Student: How does a small helical binder grip a site where greasy rings sit among charged side chains? The target is a protein annotated as dinitrogenase iron-molybdenum cofactor, from a Thermoprotei archaeon, and the binder has 71 residues.

The target sequence, possibly a single domain, is: MPRVAVPSKDSSGLESTIEEHFGRAKYFTLIEIEDNRISSVEVVENPLKEHFPGELPRFLKKLGVEVVVVERIGPRAKSFFESLNIKVLEGHRGRVKEIIEKLLESGILI

The starting binder is: NIIKFLLSPDAKGSIDFYILALQVIRYYAERYGVLEELFKMFRDAEEVGEAEFDRKVREALRILYRLEQQQ

The two are predicted to dock like this:
């Protein structure tokens, strides 16, 4: 039952747009998946104005995130996520809702 | 001394090494008042190749080691 994080351009949750570059996100939309359906949505503001590599992945890990969905991510950030056992799903763009719905249909979030 | 340990010639650039090193860097950068300088060094570091990333981490540790010696 994964908690999924999507870096987001604003605080509108499912109606927001994915932030194109993970490291620049001002918000994270946190989506709880239960029985292959969205069970809750929470938005958190990125607390780090400036950060060293690995600090955002650790922040998301502390929030119970198990999957992060991104459009673009640097190789160092990806390796930090992997070391934390957070699954990285790359190459996604557009509105958060449509992205999550496609992932649910594919079965990758089970 | 943790900084000296991390600067050992035997310290290999693994993900575990970088995790520890960056936490040490955060701790001492704050203590010695050089956070802003080191943040600038790591701007976009997640985009660089492994060799350049490794050099940045070790350079930050050397800066902090010098500051420690001046305490």
């Amino acid at each position: 039952m994964p908690r999924v994080a999507v870096p987001s351009k604003d605080s509108s949750g499912l109606e927001s747009t994915i932030e194109e570059h993970f490291g620049r996100a001002k918000y994270f939309t946190l989506i709880e998946i239960e029985d292959n359906r969205i069970s809750s949505v929470e938005v958190v503001e990125n607390p780090l104005k400036e950060h060293f590599p690995g600090e955002l992945p650790r922040f998301l890990k502390k929030l119970g995130v198990e999957v992060v969905v991104v459009e673009r991510i640097g190789p160092r950030a990806k390796s930090f996520f992997e070391s934390l056992n957070i699954k990285v799903l790359e190459g996604h763009r557009g509105r958060v809702k449509e992205i999550i719905e496609k992932l649910l249909e594919s079965g990758i979030l089970i | 001394n943790i900084i000296k340990f991390l600067l050992s010639p035997d310290a290999k650039g693994s993900i575990d090494f970088y995790i520890l090193a960056l936490q040490v860097i955060r701790y001492y950068a704050e203590r010695y008042g050089v956070l802003e300088e080191l943040f600038k060094m790591f701007r976009d570091a997640e985009e660089v190749g492994e060799a350049e990333f490794d050099r940045k981490v070790r350079e930050a540790l050397r800066i902090l080691y010098r500051l420690e010696q001046q305490q």

Tutor: It has to cover the rings without leaving charges stranded. The target offers Phe52 and Pro53 on a loop and Phe80 on a helix, with Glu50, Glu55, Arg58 and Arg76 around them. All the structures and binding effects here are computed, and only experiments could confirm them.

Student: What is the verdict on the binder swaps Q23I and E50Q together?

Tutor: Beneficial, by prediction, so this candidate becomes the working design. Binder Gln23 hydrogen-bonds to target Arg58 and rests against it, while isoleucine keeps only the packing. Binder position 50 grazes target Arg76 as either glutamate or glutamine. Elsewhere, binder Tyr18 gains contact with target Phe80 as binder Phe53 loses it. Isoleucine may suit the hydrocarbon stretch of the arginine, but neither swap can take the credit alone.

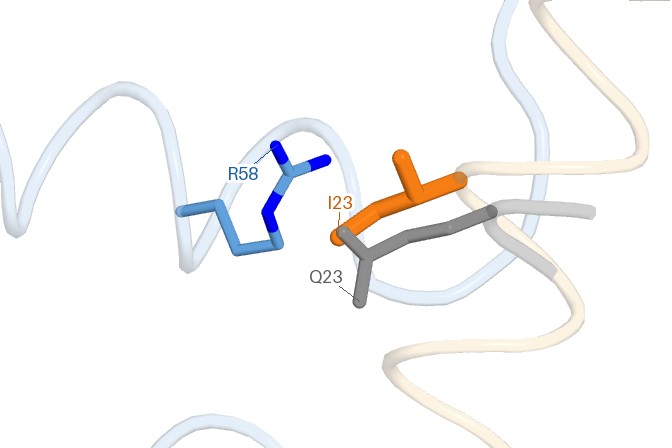
Q23I beside target Arg58, with the old side chain in gray, the new one in orange and the target in blue. In every panel, a dashed line is a polar contact in that particular model; a bond that most other predictions lack is treated as absent in the text.

Student: Would a candidate with I15Q and F42Y outcompete the working design?

Tutor: No, it is predicted to lose badly. Binder Ile15 lies against target Ser79, Phe80 and Ser83; glutamine hydrogen-bonds to Ser79 and still touches Ser83, but leaves Phe80. Binder Phe42 rests on target Phe52 and Pro53, whereas tyrosine finds no steady contact. Both swaps bring polar groups to nonpolar surfaces, so either could be responsible.

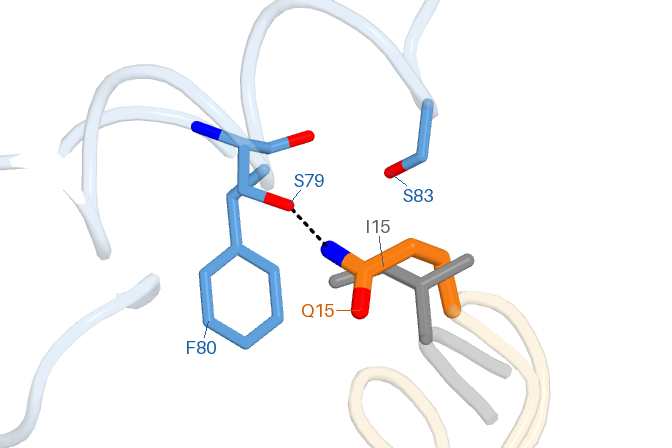
I15Q with target Ser79, Phe80 and Ser83.

Student: Might F42H alone be expected to bind more poorly?

Tutor: Yes, much poorer binding is expected. Histidine keeps neither of the phenylalanine's contacts with target Phe52 and Pro53, and binder Arg26 also loses its packing on Phe52. Being a ring is apparently not enough: histidine is smaller and more polar, and this patch seems to want a broad hydrophobic face.

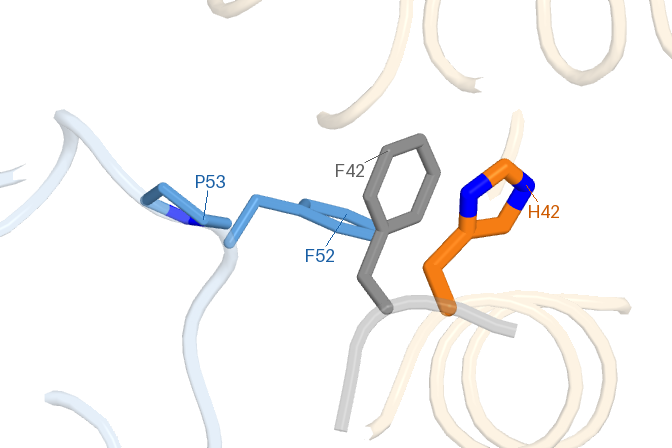
F42H with target Phe52 and Pro53.

Student: What is the verdict on L38A?

Tutor: Neutral in the prediction, so Leu38 stays. Leucine and alanine both touch target Phe52. Binder Ile25, Leu35, Phe39 and Phe42 also surround that ring, which may make the extra bulk dispensable.

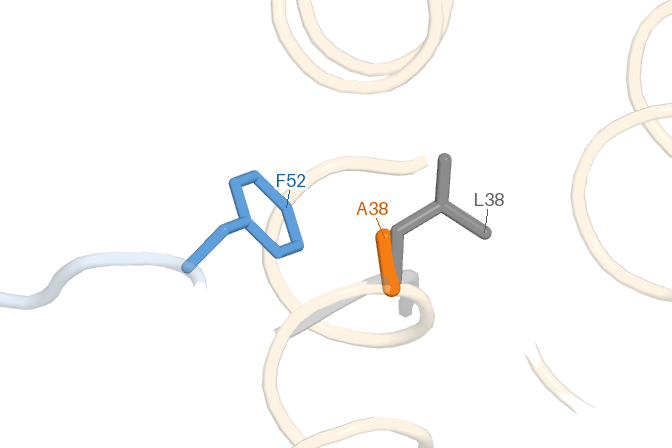
L38A beside target Phe52.

Student: Would R26Y with F39K outcompete the working design?

Tutor: No, it should lose by a wide margin. Binder Arg26 forms a salt bridge with target Glu55, hydrogen-bonds to the backbone of target Glu50 and leans on Phe52. Binder Phe39 covers target Glu50, His51 and Phe52. With tyrosine and lysine there, the complex cannot be placed reliably, so there are no new contacts to interpret. Losing a charge pair and an aromatic cover together plausibly undoes the hold on this loop, though I cannot divide the blame.

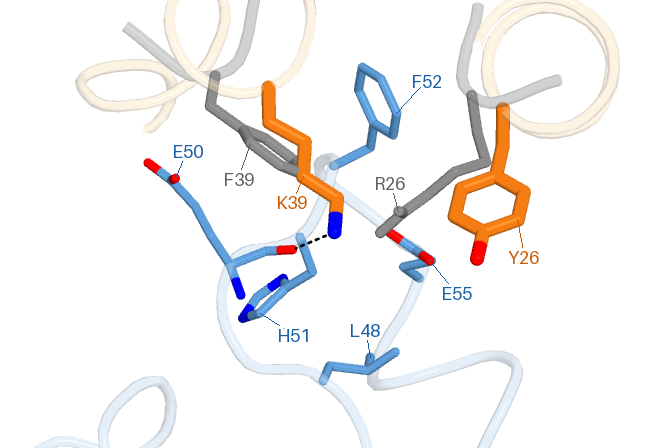
R26Y and F39K with target Leu48, Glu50, His51, Phe52 and Glu55.

Student: Might R43Y with E46L bind more poorly?

Tutor: Yes, poorer binding is expected. Binder Arg43 makes a salt bridge with target Glu50, while tyrosine has no lasting partner. Binder Glu46 touches target Gly74 and Arg76 and hydrogen-bonds to the backbone of Arg76 and Ala77. Leucine fits against target Pro53, Arg76 and Ala77, but its side chain cannot accept hydrogen bonds. The new packing seems not to repay the polar contacts lost across the two swaps.

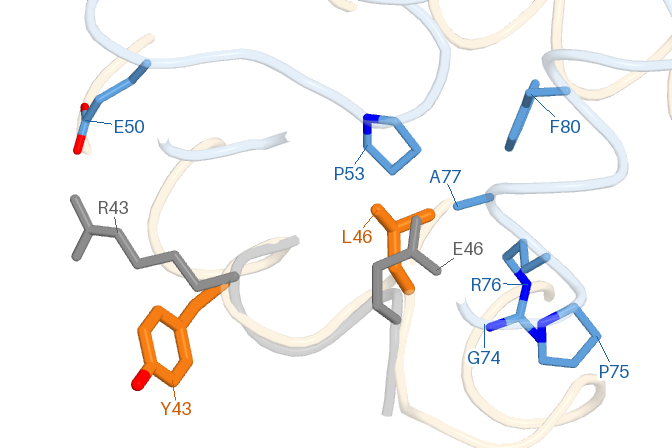
E46L and R43Y with target Glu50, Pro53, Gly74, Pro75, Arg76, Ala77 and Phe80.

Student: What is the verdict on N1S?

Tutor: Neutral, as modelled, and it is not kept. This is the tip of the binder chain, where neither asparagine nor serine engages the target steadily.

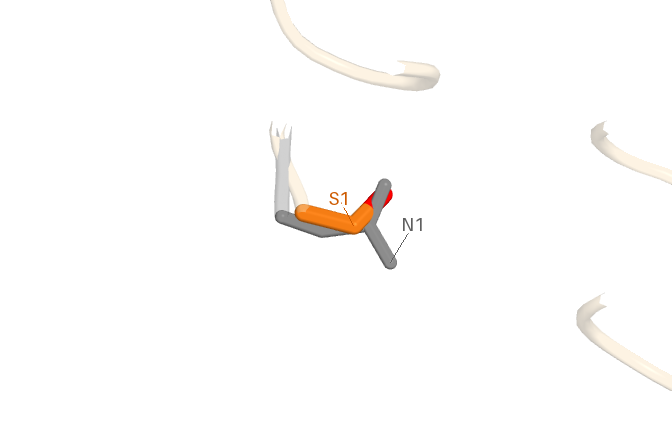
N1S, with no target residue near enough to be drawn.

Student: Would F53Y outcompete the working design?

Tutor: Plausibly not; they are predicted to be evenly matched, so phenylalanine stays. Binder Phe53 touches target Pro53 and Arg76, and tyrosine keeps only Arg76. Binder Leu22 trades target Pro53 for Gly54, Glu55 and Arg58, while binder Ile15 slips off target Ser79 and Phe80. The gains and losses may roughly cancel.

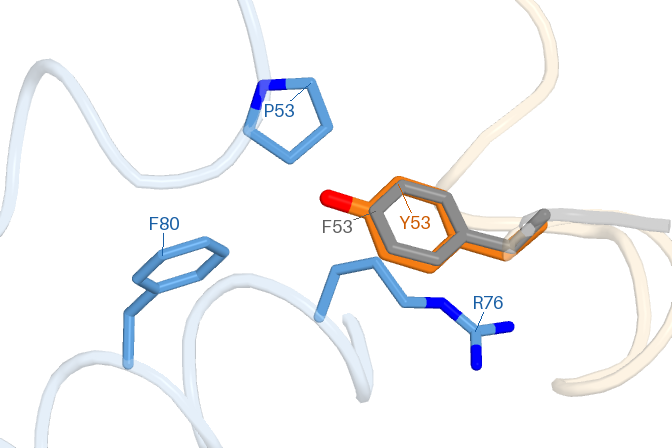
F53Y with target Pro53, Arg76 and Phe80.

Student: Might F39T bind more poorly?

Tutor: Yes, the prediction is weaker binding. Threonine touches the same target residues as phenylalanine, namely Glu50, His51 and Phe52, but such a short side chain probably covers them less fully. Binder Leu22 also trades target Phe80 for Phe52.

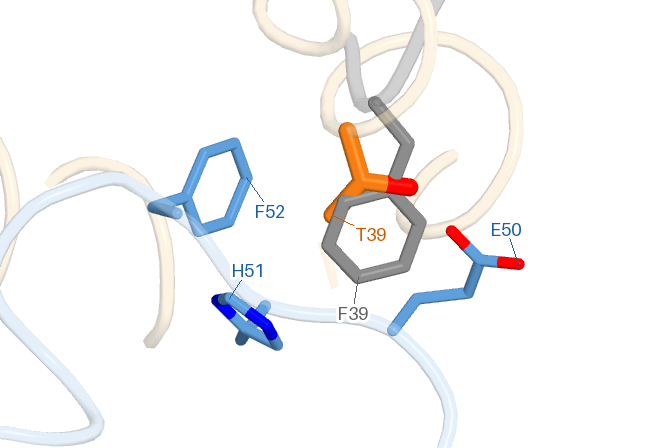
F39T with target Glu50, His51 and Phe52.

Student: What is the verdict on I23Q with A45Q?

Tutor: Strongly detrimental, by prediction. Restoring binder Gln23 brings back the hydrogen bond to target Arg58 and keeps the packing. Binder Ala45 only brushes target Pro53 and Arg76, and glutamine brushes just Arg76. Those contacts do not explain so large a drop. Crowding at position 45 is possible, but the reversal at 23 may contribute too.

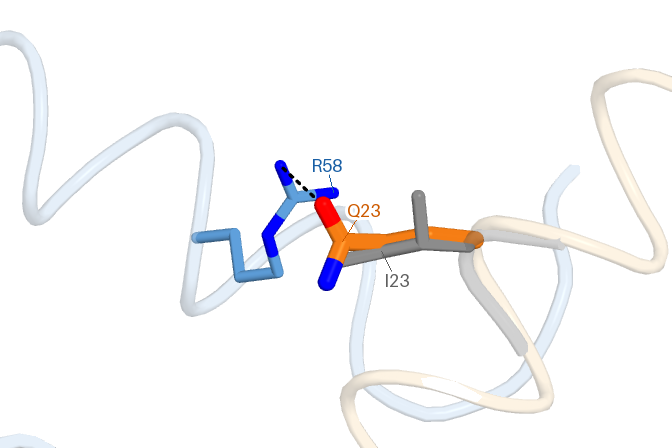
I23Q beside target Arg58.

Student: Would I15R with F42M outcompete the working design?

Tutor: No, it is expected to fall far behind. Of the target residues under binder Ile15, arginine keeps Ser83 and gives up Ser79 and Phe80. Methionine at binder position 42 keeps target Phe52 but loses Pro53, which binder Leu22 also leaves. A flexible chain may be a poor substitute for a flat ring, though the charge at 15 could matter as well.

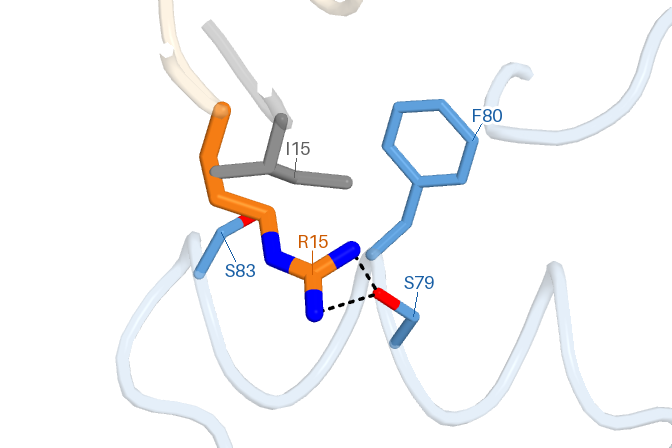
I15R with target Ser79, Phe80 and Ser83.

Student: Might A45R bind more poorly?

Tutor: Yes, far poorer binding is expected. Alanine sits just within reach of target Pro53 and Arg76, while arginine makes no steady contact. Its neighbour, binder Glu46, loses its packing on target Gly74 and Arg76 and its hydrogen bond to the Arg76 backbone. I infer that a long side chain here disturbs that close approach, which would also fit the glutamine candidate. Repulsion from target Arg76 may add to the cost.

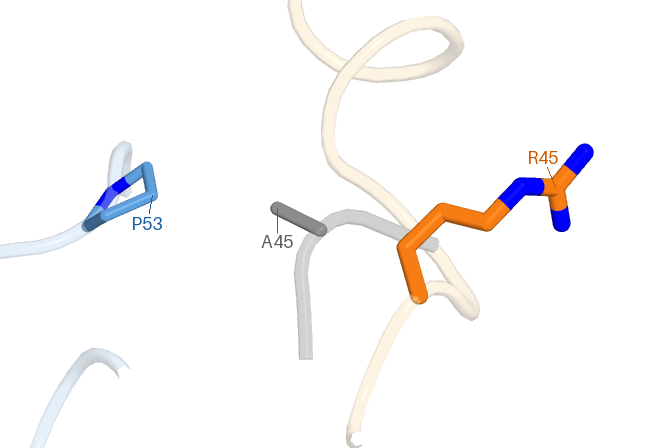
A45R near target Pro53.

Student: What is the verdict on I19T?

Tutor: Beneficial in the prediction, so Thr19 joins Ile23 and Gln50 in the working design. Binder Ile19 packs against target Phe80, whereas threonine only skims Phe80 and Arg58. The contacts do not account for the gain. A smaller, more polar residue may simply sit more easily between a ring and a charge.

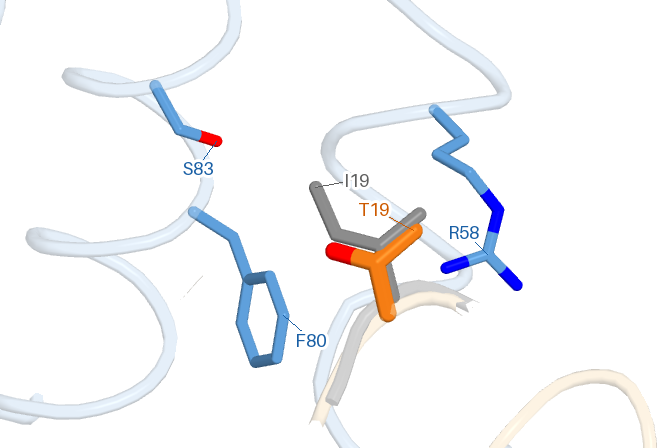
I19T with target Arg58, Phe80 and Ser83.

Student: Would Q50I outcompete this working design?

Tutor: Plausibly not; their predicted binding is about equal, and glutamine stays. Binder Gln50 now hydrogen-bonds to target Arg76, which isoleucine hardly reaches. Binder Glu36 also ceases to lie close to the like-charged target Glu50. Either the hydrogen bond is worth little or that relief offsets its loss.

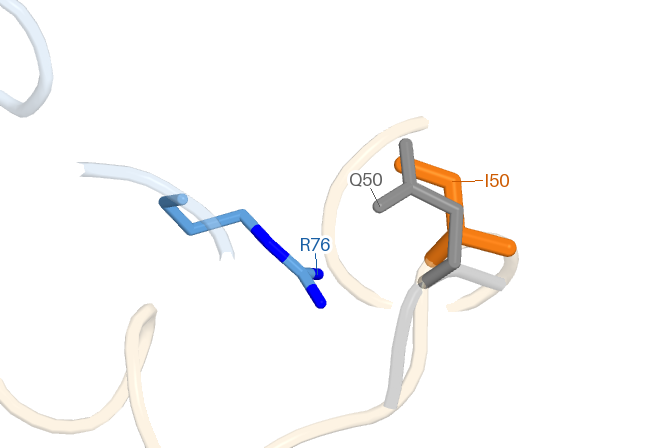
Q50I beside target Arg76.

Student: Might F39Y bind more poorly?

Tutor: Yes, poorer binding is expected. Tyrosine covers target Glu50, His51 and Phe52 as phenylalanine does, but binder Arg26 loses its hydrogen bond to the target Glu50 backbone. The added hydroxyl may disturb the fit against the loop. With threonine also faring worse, this position seems sensitive to both shape and polarity.

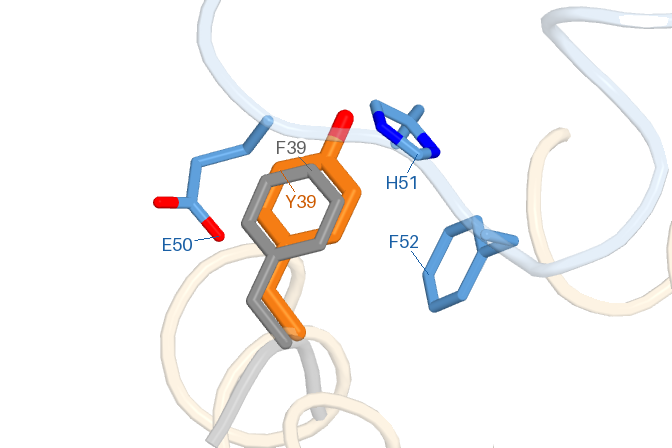
F39Y with target Glu50, His51 and Phe52.

Student: What is the verdict on E36V?

Tutor: Neutral, by prediction, so it is not adopted. Binder Glu36 lies near target Glu50, two negative charges together. Valine removes that pairing but makes no steady contact of its own. The repulsion is probably mild, perhaps screened by water.

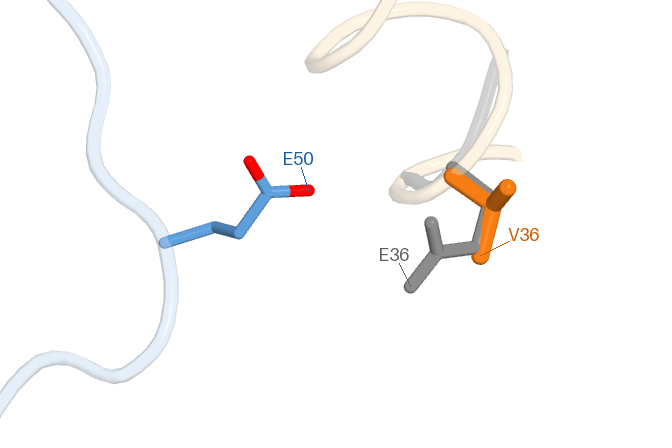
E36V near target Glu50.

Student: Which design comes out best overall?

Tutor: The one carrying Q23I, E50Q and I19T. Its modelled interface is confident, and it is predicted to bind far better than the starting design.

Its sequence is: NIIKFLLSPDAKGSIDFYTLALIVIRYYAERYGVLEELFKMFRDAEEVGQAEFDRKVREALRILYRLEQQQ

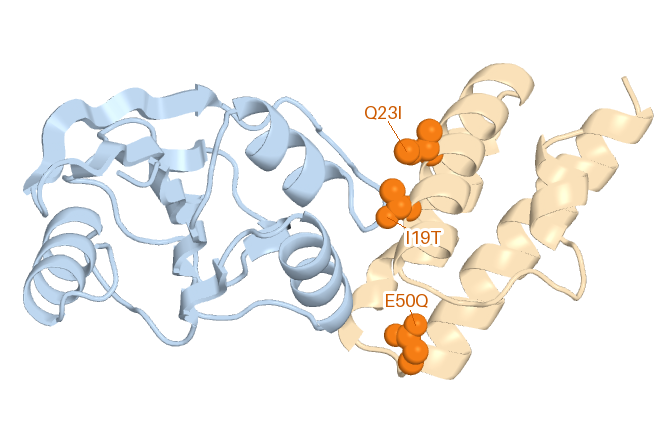
The whole final complex, with the target in pale blue, the binder in pale orange and the side chains that differ from the start as orange spheres.

Student: So what does this target want from a binder?

Tutor: The predictions favor hydrophobic cover for target Phe52 and Pro53, with phenylalanine at binder positions 39 and 42, each supported by single swaps. Around target Phe80 they favor binder Ile15, Tyr18 and Leu22 with the smaller Thr19 alongside, although Ile15 changes only in paired swaps and Tyr18 and Leu22 are untested. Beside target Arg58 they lean toward binder Ile23.

They also favor keeping the polar anchors, on evidence from paired swaps: binder Arg26 for target Glu55, binder Arg43 for target Glu50, and binder Glu46 for the backbone of target Arg76 and Ala77. Binder positions 1, 36, 38, 50 and 53 tolerate the alternatives tried. What the predictions discourage is polar replacements for binder Phe39 and Phe42, even similar-looking rings, and long side chains in place of binder Ala45.